Substitutions in an antibody Fv against a cyclophilin-like domain-containing protein

The target is a cyclophilin-like domain-containing protein, or possibly one domain of it.

Target sequence: MTTREIKNGTKINMHFGSTVIPGILNDSEPARELISRLPFTIHASRYEFDVCGVMEKPLSFTDEDLIPGWKNGDIDFTTRGDYFTILFDNEENCYGEFVNLGVIDCEPSTMDSLNGSFDILIELA

Starting Fv, with each chain numbered sequentially: VH: EVQLQESGPSLVKPSQTLSLTCSVTGDIDKLHLWSWIRKFPGNKLEYMGYINSRDYTLYHPSLKSRISITRDTSKNQYYLQLNSVTTEDTATYYCASDYLDVWGAGTTVTVSS VL: DIVLTQSPATLSVTPGDSVSLSCRASQSVINSLHWYQQKSHESPRLLIKYATESLSGIPSRFSGSGSGTDFTLSINSVETEDFGMYFCQQDRIYPPTFGGGTKLEIK

The two are predicted to dock like this:
């Protein structure tokens, strides 16, 4: 149930067709870079534990931005493969380190209805 | 540049614990993960697990009950323990840094009576 | 676990030939597929990361292609130092897994 807490974050909406998933981005430099690109669309697909797509223009980060694995509910950038990913399961099997950009602002179980591939429009709320 | 070197016994008896050391030298300040991998006779590679700079470990599910990976940062050494070995654990053991970017030379361990 | 199937198991060539090595994943690994070379009595050496990314110090005759489930390592004009084993490796889905290898040998 518990996702990361973000104070004074930037609210966004992620549009999976007619389904809107709200999120909150943190104030890290990678998250600010993402915010500067809004609105934008990313191709992503649903997998067992995340919705994941490759960012054609990767985010910049430093070692200070890295976290050891994810928590369910994370909106993360993976430095291995340049993935934008919304991770909602499987936090006990993290491989490597991630850049946390924010969290979804809904129950992670909301992601259970999303299947297949999407052009996700991401914009300020 | 980073160099890794494995060390430990070349022969271990069944039911004993296999203990190996990975010594890391060079430009190590940017490294975050240290992994163990083994290569069986017949060239089959198996990822065994890792430890990171925050002491988080994650092990291959098939080894979880008998593997331990630890480190000593003052020595830049990373350790593998594999308990209750059998002849099926005979392999060449490697350590590798980060996401398997740089590998050590490997050390061959035979498990035999 | 993700199964990576490499083909052919052995590839016999004359130096100067160009070759392609195949790796097929049991499910999509997106671009999290990496290629390694291991010559006799040497440690594995990373050749290509993320399916297509070249590395400093690796000869330009090595290139990678593919995404999803089907991946190829290409070697243009094989040189005598290229003989050895080649492995693909994925790390999209824990645990990381390796292919069974392709042995590149002199004809």
């Amino acid at each position: 149930m518990t996702t990361r807490e973000i104070k004074n974050g930037t609210k966004i909406n992620m549009h999976f067709g007619s389904t809107v998933i709200p999120g909150i981005l943190n104030d890290s430099e990678p998250a600010r870079e993402l915010i500067s690109r809004l609105p934008f669309t990313i191709h992503a697909s649903r997998y067992e534990f995340d919705v994941c797509g490759v960012m054609e223009k990767p985010l910049s980060f430093t070692d200070e931005d890295l976290i050891p694995g994810w928590k369910n509910g994370d909106i993360d950038f993976t430095t291995r493969g340049d993935y934008f990913t919304i991770l909602f399961d499987n936090e006990e099997n993290c491989y490597g380190e991630f850049v946390n950009l924010g969290v979804i602002d809904c129950e992670p179980s909301t992601m259970d209805s999303l299947n297949g591939s999407f052009d996700i429009l991401i914009e300020l709320a | 540049e980073v160099q890794l070197q494995e060390s430990g016994p070349s022969l271990v008896k069944p039911s004993q614990t296999l203990s190996l050391t990975c010594s890391v030298t060079g430009d190590i300040d940017k490294l975050h993960l240290w992994s163990w991998i083994r290569k069986f006779p017949g060239n089959k590679l198996e990822y065994m697990g890792y430890i990171n700079s925050r002491d988080y470990t994650l092990y291959h599910p098939s080894l979880k009950s008998r593997i331990s990976i630890t480190r000593d940062t003052s020595k830049n050494q990373y350790y593998l323990q594999l308990n209750s070995v059998t002849t099926e654990d005979t392999a060449t053991y490697y350590c590798a840094s980060d996401y398997l970017d740089v590998w050590g030379a490997g050390t061959t361990v035979t498990v035999s009576s | 676990d993700i199964v990576l199937t490499q083909s052919p198991a052995t590839l016999s060539v004359t130096p100067g030939d160009s070759v392609s090595l195949s790796c097929r994943a049991s499910q999509s690994v997106i671009n999290s597929l990496h290629w390694y070379q291991q010559k006799s009595h040497e440690s594995p050496r990373l050749l290509i990361k993320y399916a297509t990314e070249s590395l400093s110090g690796i000869p330009s005759r090595f290139s990678g292609s593919g995404s999803g489930t089907d991946f190829t390592l290409s070697i243009n004009s094989v040189e005598t130092e290229d003989f050895g084993m080649y492995f693909c490796q994925q790390d999209r889905i824990y645990p990381p897994t390796f292919g069974g290898g392709t042995k590149l040998e002199i004809k």

All structures and outcomes described here are predicted by computation, and none has been measured in an experiment.

What does heavy-chain Y50R do to the starting design, our first template? Tyr50, in CDR-H2, lies against the target's Tyr95 and hydrogen bonds to the backbone of Cys94. The mutant is predicted to bind far more weakly. It has no reliable modelled pose, so its contacts cannot be read, but a flexible, charged arginine is probably a poor stand-in for a ring resting on another ring.

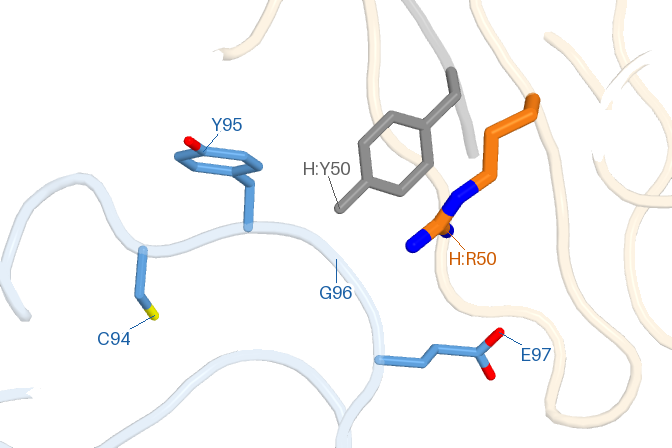
Heavy-chain Y50R near target Cys94, Tyr95, Gly96 and Glu97, with the old side chain gray, the new one orange and target residues blue. In every panel, a dashed line is a polar contact in that particular model; the text counts only contacts that most of the models share.

How does light-chain R92N fare? Arg92, in CDR-L3, forms a salt bridge with the target's Asp50 and touches Cys52. Predicted affinity is much lower, and the mutant cannot be placed on the target with confidence. Asparagine is shorter and neutral, so losing the charge pair is a likely cause.

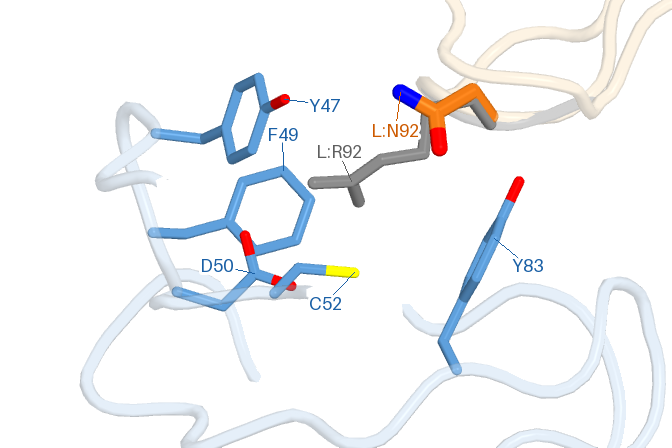
Light-chain R92N, laid onto the earlier design's pose, with target Tyr47, Phe49, Asp50, Cys52 and Tyr83.

What happens with heavy-chain R54M? This CDR-H2 arginine pairs with the target's Glu97 and hydrogen bonds to the backbone of Leu66. Predicted affinity is about the same, and the template keeps arginine. Methionine gives up the polar interactions and settles against target Pro68 and Glu97. Either the new packing makes up for them, or they contribute little.

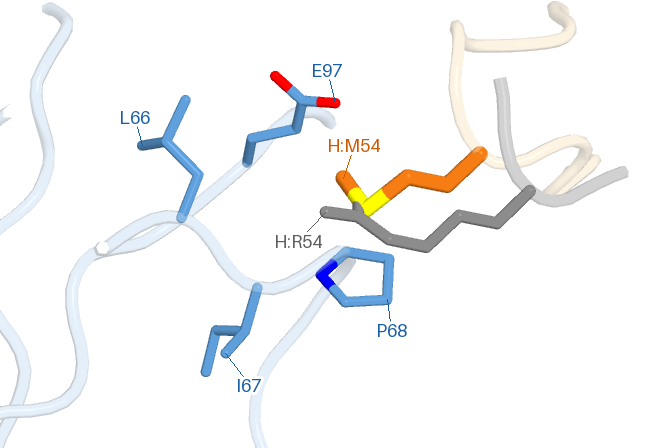
Heavy-chain R54M beside target Leu66, Ile67, Pro68 and Glu97.

What is the effect of heavy-chain H32R? His32, in CDR-H1, touches the target's Asp63 and hydrogen bonds to it. The mutant is predicted to bind more tightly and becomes the template. Arginine forms salt bridges with target Asp63 and Glu97 while lying against Leu66. Its length and dependable positive charge seem to suit this acidic patch better than histidine, which is mostly uncharged at neutral pH.

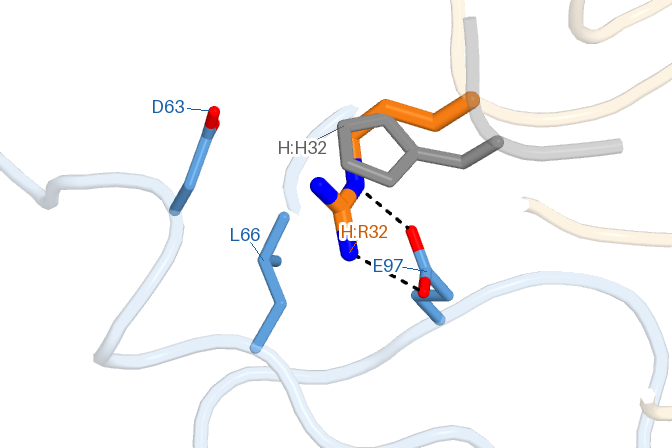
Heavy-chain H32R with target Asp63, Leu66 and Glu97.

How does the new template respond to light-chain S32E? Ser32, in CDR-L1, hydrogen bonds to the target's Tyr83 through both its side chain and its backbone. This mutant is predicted to bind worse and is set aside. Glutamate still hydrogen bonds to Tyr83 and leans on it, and light-chain Asp91 gains a salt bridge with target Arg80, but the backbone bond disappears. The larger, charged side chain may be hard to fit so close to the ring.

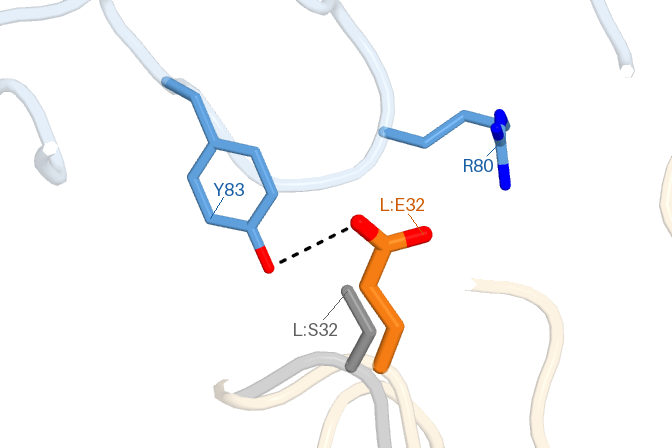
Light-chain S32E next to target Arg80 and Tyr83.

What follows from heavy-chain Y50I? The tyrosine being replaced is again the one that meets target Tyr95 and the Cys94 backbone. Predicted affinity falls steeply, and no dependable pose emerges. Isoleucine is hydrophobic but has neither a flat ring nor a hydroxyl, which suggests that nonpolar character alone is not enough here.

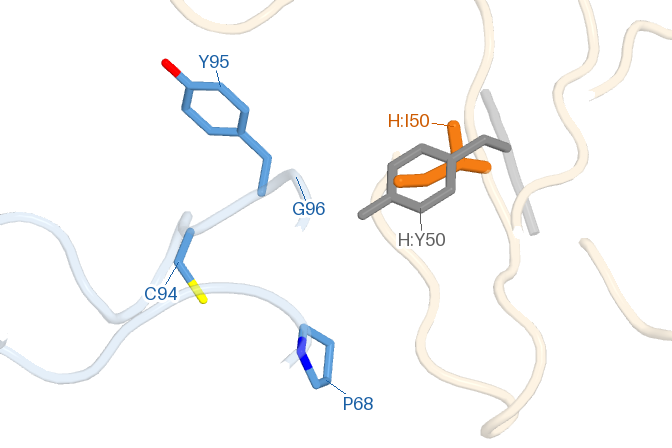
Heavy-chain Y50I with target Pro68, Cys94, Tyr95 and Gly96.

And heavy-chain Y50V, which puts a smaller branched residue in place of that tyrosine beside target Cys94 and Tyr95? It is predicted to bind much worse than the template. Valine makes no lasting contact with the target. Heavy-chain Leu58 now touches target Tyr95, but heavy-chain Tyr99 loses target Gly96 and light-chain Ile93 loses target Phe49. Taken together, the arginine, isoleucine and valine mutants suggest that this site depends on tyrosine's ring, its hydroxyl or both.

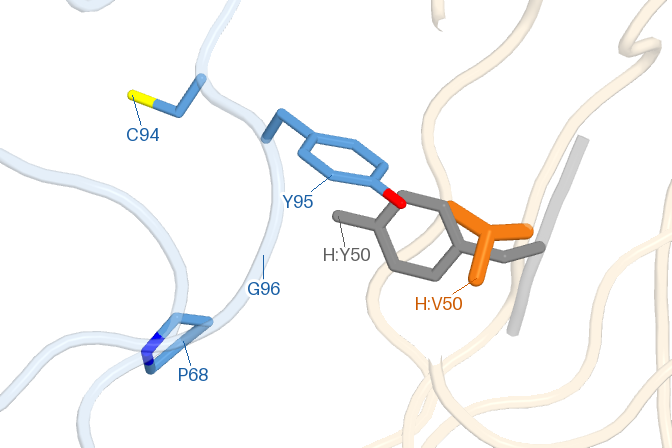
Heavy-chain Y50V with target Pro68, Cys94, Tyr95 and Gly96.

What does light-chain Y94R bring? Tyr94, in CDR-L3, rests against the target's Asn93 and Tyr95. Much weaker binding is predicted, with a pose too uncertain to interpret. A plausible reading is that target Tyr95 needs the aromatic neighbour, and arginine brings a charge in place of that broad surface.

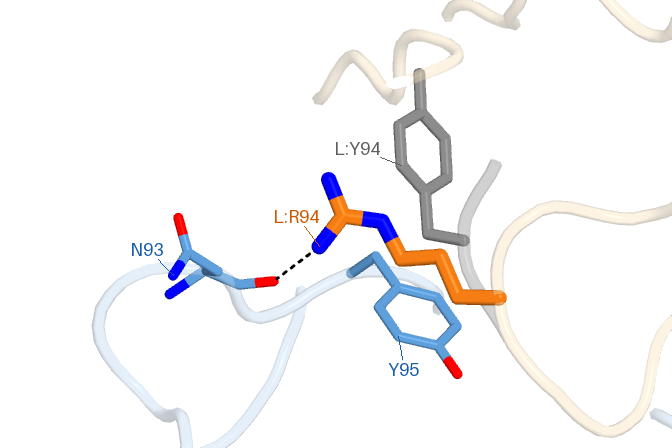
Light-chain Y94R beside target Asn93 and Tyr95.

How does heavy-chain L58K compare with the template? Leu58, in CDR-H2, touches the target's Asn93. The mutant's predicted affinity is far lower. Yet lysine keeps that contact and adds a hydrogen bond to the backbone of target Glu92, so the contacts do not explain the result. One possibility is that a charge is costly so near the rings around target Tyr95.

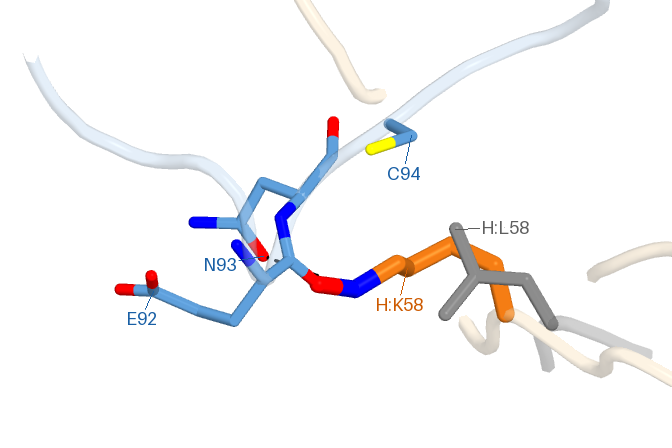
Heavy-chain L58K with target Glu92, Asn93 and Cys94.

What happens when light-chain S32G removes the serine side chain? In the template, both that side chain and the residue's backbone hydrogen bond to target Tyr83. Predicted binding is essentially unchanged, and serine stays. Glycine only grazes Tyr83, so serine's hydrogen bonds appear dispensable. This suggests that the earlier glutamate suffered more from its bulk or charge than from a lost bond.

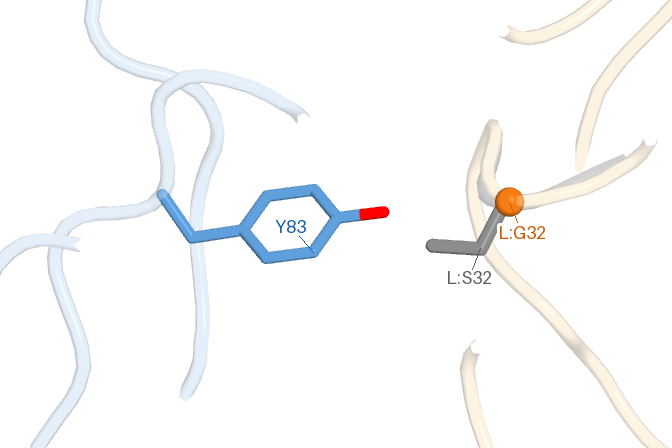
Light-chain S32G next to target Tyr83.

What about the neighbouring substitution, light-chain N31Q? Asn31, in CDR-L1, lies against the target's Tyr83 and hydrogen bonds to it. Predicted affinity is higher, so this mutant becomes the template, carrying heavy-chain H32R with it. Glutamine stays against Tyr83, now hydrogen bonding to it through its own backbone, and also reaches target Val54 and hydrogen bonds to the backbone of Gly81. The extra methylene probably brings the amide within reach of a partner that asparagine misses.

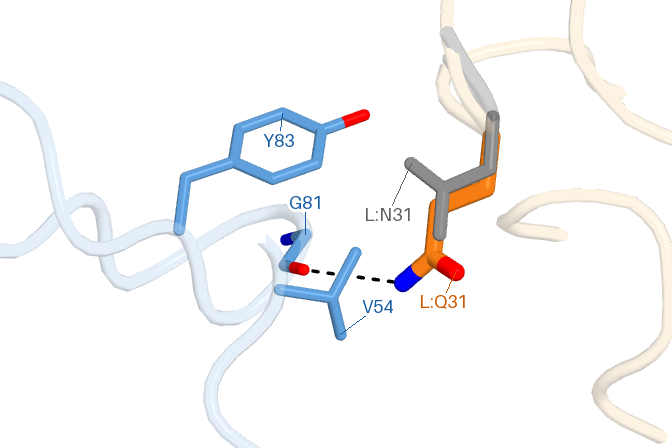
Light-chain N31Q with target Val54, Gly81 and Tyr83.

What is the result of light-chain D91Q? In the current template Asp91, in CDR-L3, touches the target's Tyr95. The mutant is predicted to bind far more weakly, and its placement on the target is unreliable. Glutamine may be too long for the space beside Tyr95. Charge may also matter, since the aspartate pairs with target Arg80 in some earlier models, though not in this template.

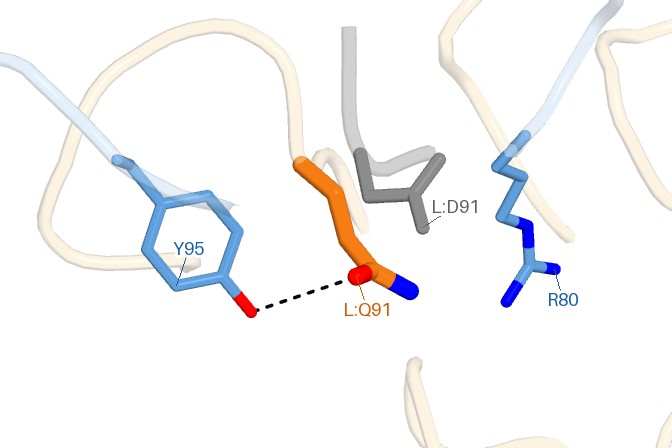
Light-chain D91Q near target Arg80 and Tyr95.

How does light-chain I30W turn out? Ile30, in CDR-L1, nestles among the target's Tyr47, Cys52 and Tyr83. The prediction is for much worse binding. Tryptophan keeps these neighbours and adds a hydrogen bond to Tyr47, but the heavy-chain contacts shift. Heavy-chain Arg32 loses its salt bridge to target Glu97, heavy-chain Tyr47 leaves target Tyr95, and heavy-chain Arg54 loses its bond to the target's Leu66 backbone, while heavy-chain Leu33 and Asn52 pick up target Glu97. The bulky ring probably fits only by displacing the whole Fv.

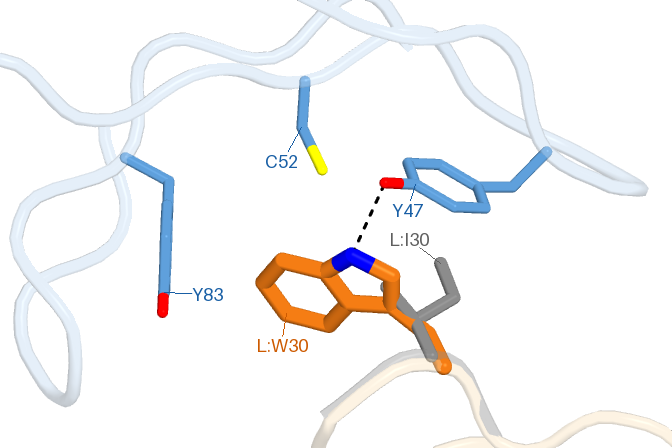
Light-chain I30W with target Tyr47, Cys52 and Tyr83, the old binder laid onto the new pose.

What does heavy-chain N52L change? Asn52, in CDR-H2, makes only glancing contact with the target's Pro68 and Glu97. This mutant is predicted to bind better and takes over as the template. Leucine sits firmly against both residues, and heavy-chain Tyr50 gains contact with target Gly96. Light-chain Glu53 also no longer lies close to the like-charged target Asp82. The likely main benefit is that leucine fills a loose spot with a nonpolar surface suited to the proline ring.

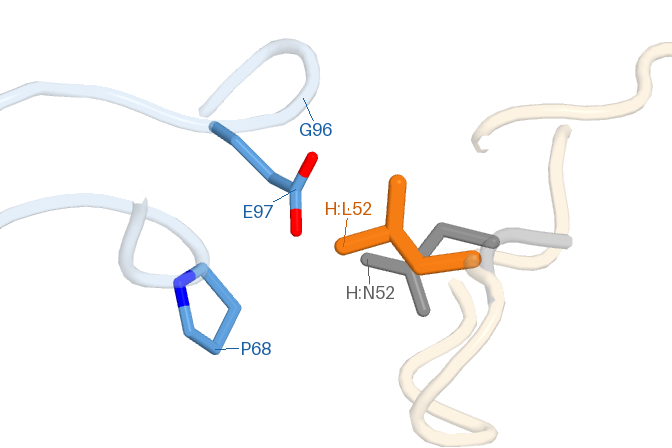
Heavy-chain N52L with target Pro68, Gly96 and Glu97.

How does light-chain Y50T fare? This tyrosine, in CDR-L2, lies against the target's Arg80 and Gly81. Predicted affinity hardly moves, and the template keeps tyrosine. Threonine hydrogen bonds to the Arg80 backbone instead, which may offset the lost ring contact.

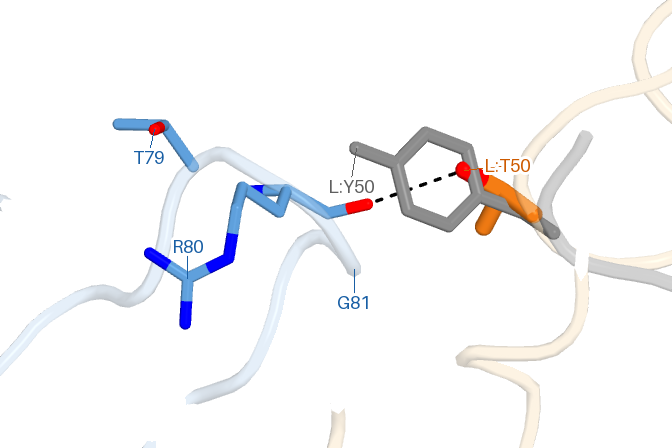
Light-chain Y50T beside target Thr79, Arg80 and Gly81.

The best design overall combines heavy-chain H32R/N52L with light-chain N31Q. It is predicted to bind far more tightly than the starting Fv, and its interface is modelled with confidence.

Final sequence: VH: EVQLQESGPSLVKPSQTLSLTCSVTGDIDKLRLWSWIRKFPGNKLEYMGYILSRDYTLYHPSLKSRISITRDTSKNQYYLQLNSVTTEDTATYYCASDYLDVWGAGTTVTVSS VL: DIVLTQSPATLSVTPGDSVSLSCRASQSVIQSLHWYQQKSHESPRLLIKYATESLSGIPSRFSGSGSGTDFTLSINSVETEDFGMYFCQQDRIYPPTFGGGTKLEIK

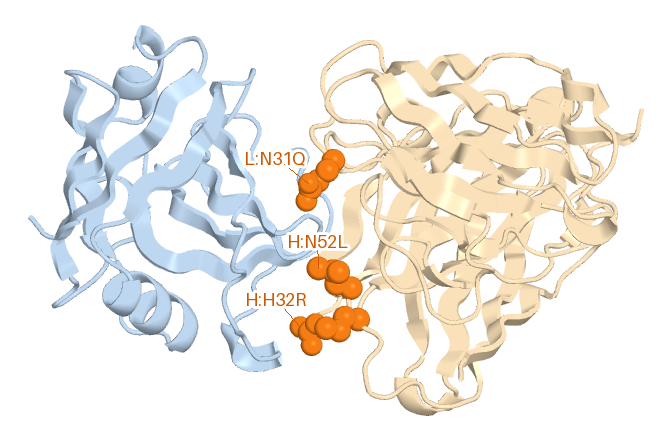
The whole final complex, with the target pale blue, the binder pale orange and the side chains that differ from the start as orange spheres.

What does this target want from a binder? Above all, the predictions favor a snug enclosure for its Tyr95 loop, with tyrosines at heavy-chain 50 and light-chain 94, aspartate at light-chain 91 and leucine at heavy-chain 58. Heavy-chain Tyr47 and Tyr99 and light-chain Pro96 also touch target Tyr95, but were not varied.

Around that centre, the predictions favor long, positive side chains facing the target's acids: arginine at light-chain 92 for Asp50, and at heavy-chain 32 for Asp63 and Glu97. They also favor nonpolar leucine at heavy-chain 52 against target Pro68, and glutamine at light-chain 31 reaching target Val54 and Gly81. Near target Tyr83, they prefer a medium-sized hydrophobic residue at light-chain 30 and a small one at light-chain 32. Heavy-chain 54 tolerates methionine, and light-chain 50 tolerates threonine.

The predictions argue against replacing the rings around target Tyr95, bringing positive charge beside that loop, giving up the charges at light-chain 91 and 92, or crowding target Tyr83 with tryptophan or glutamate. An added hydrogen bond is no guarantee of higher predicted affinity, and the favored substitutions are those that extend contact while leaving the Tyr95 enclosure intact.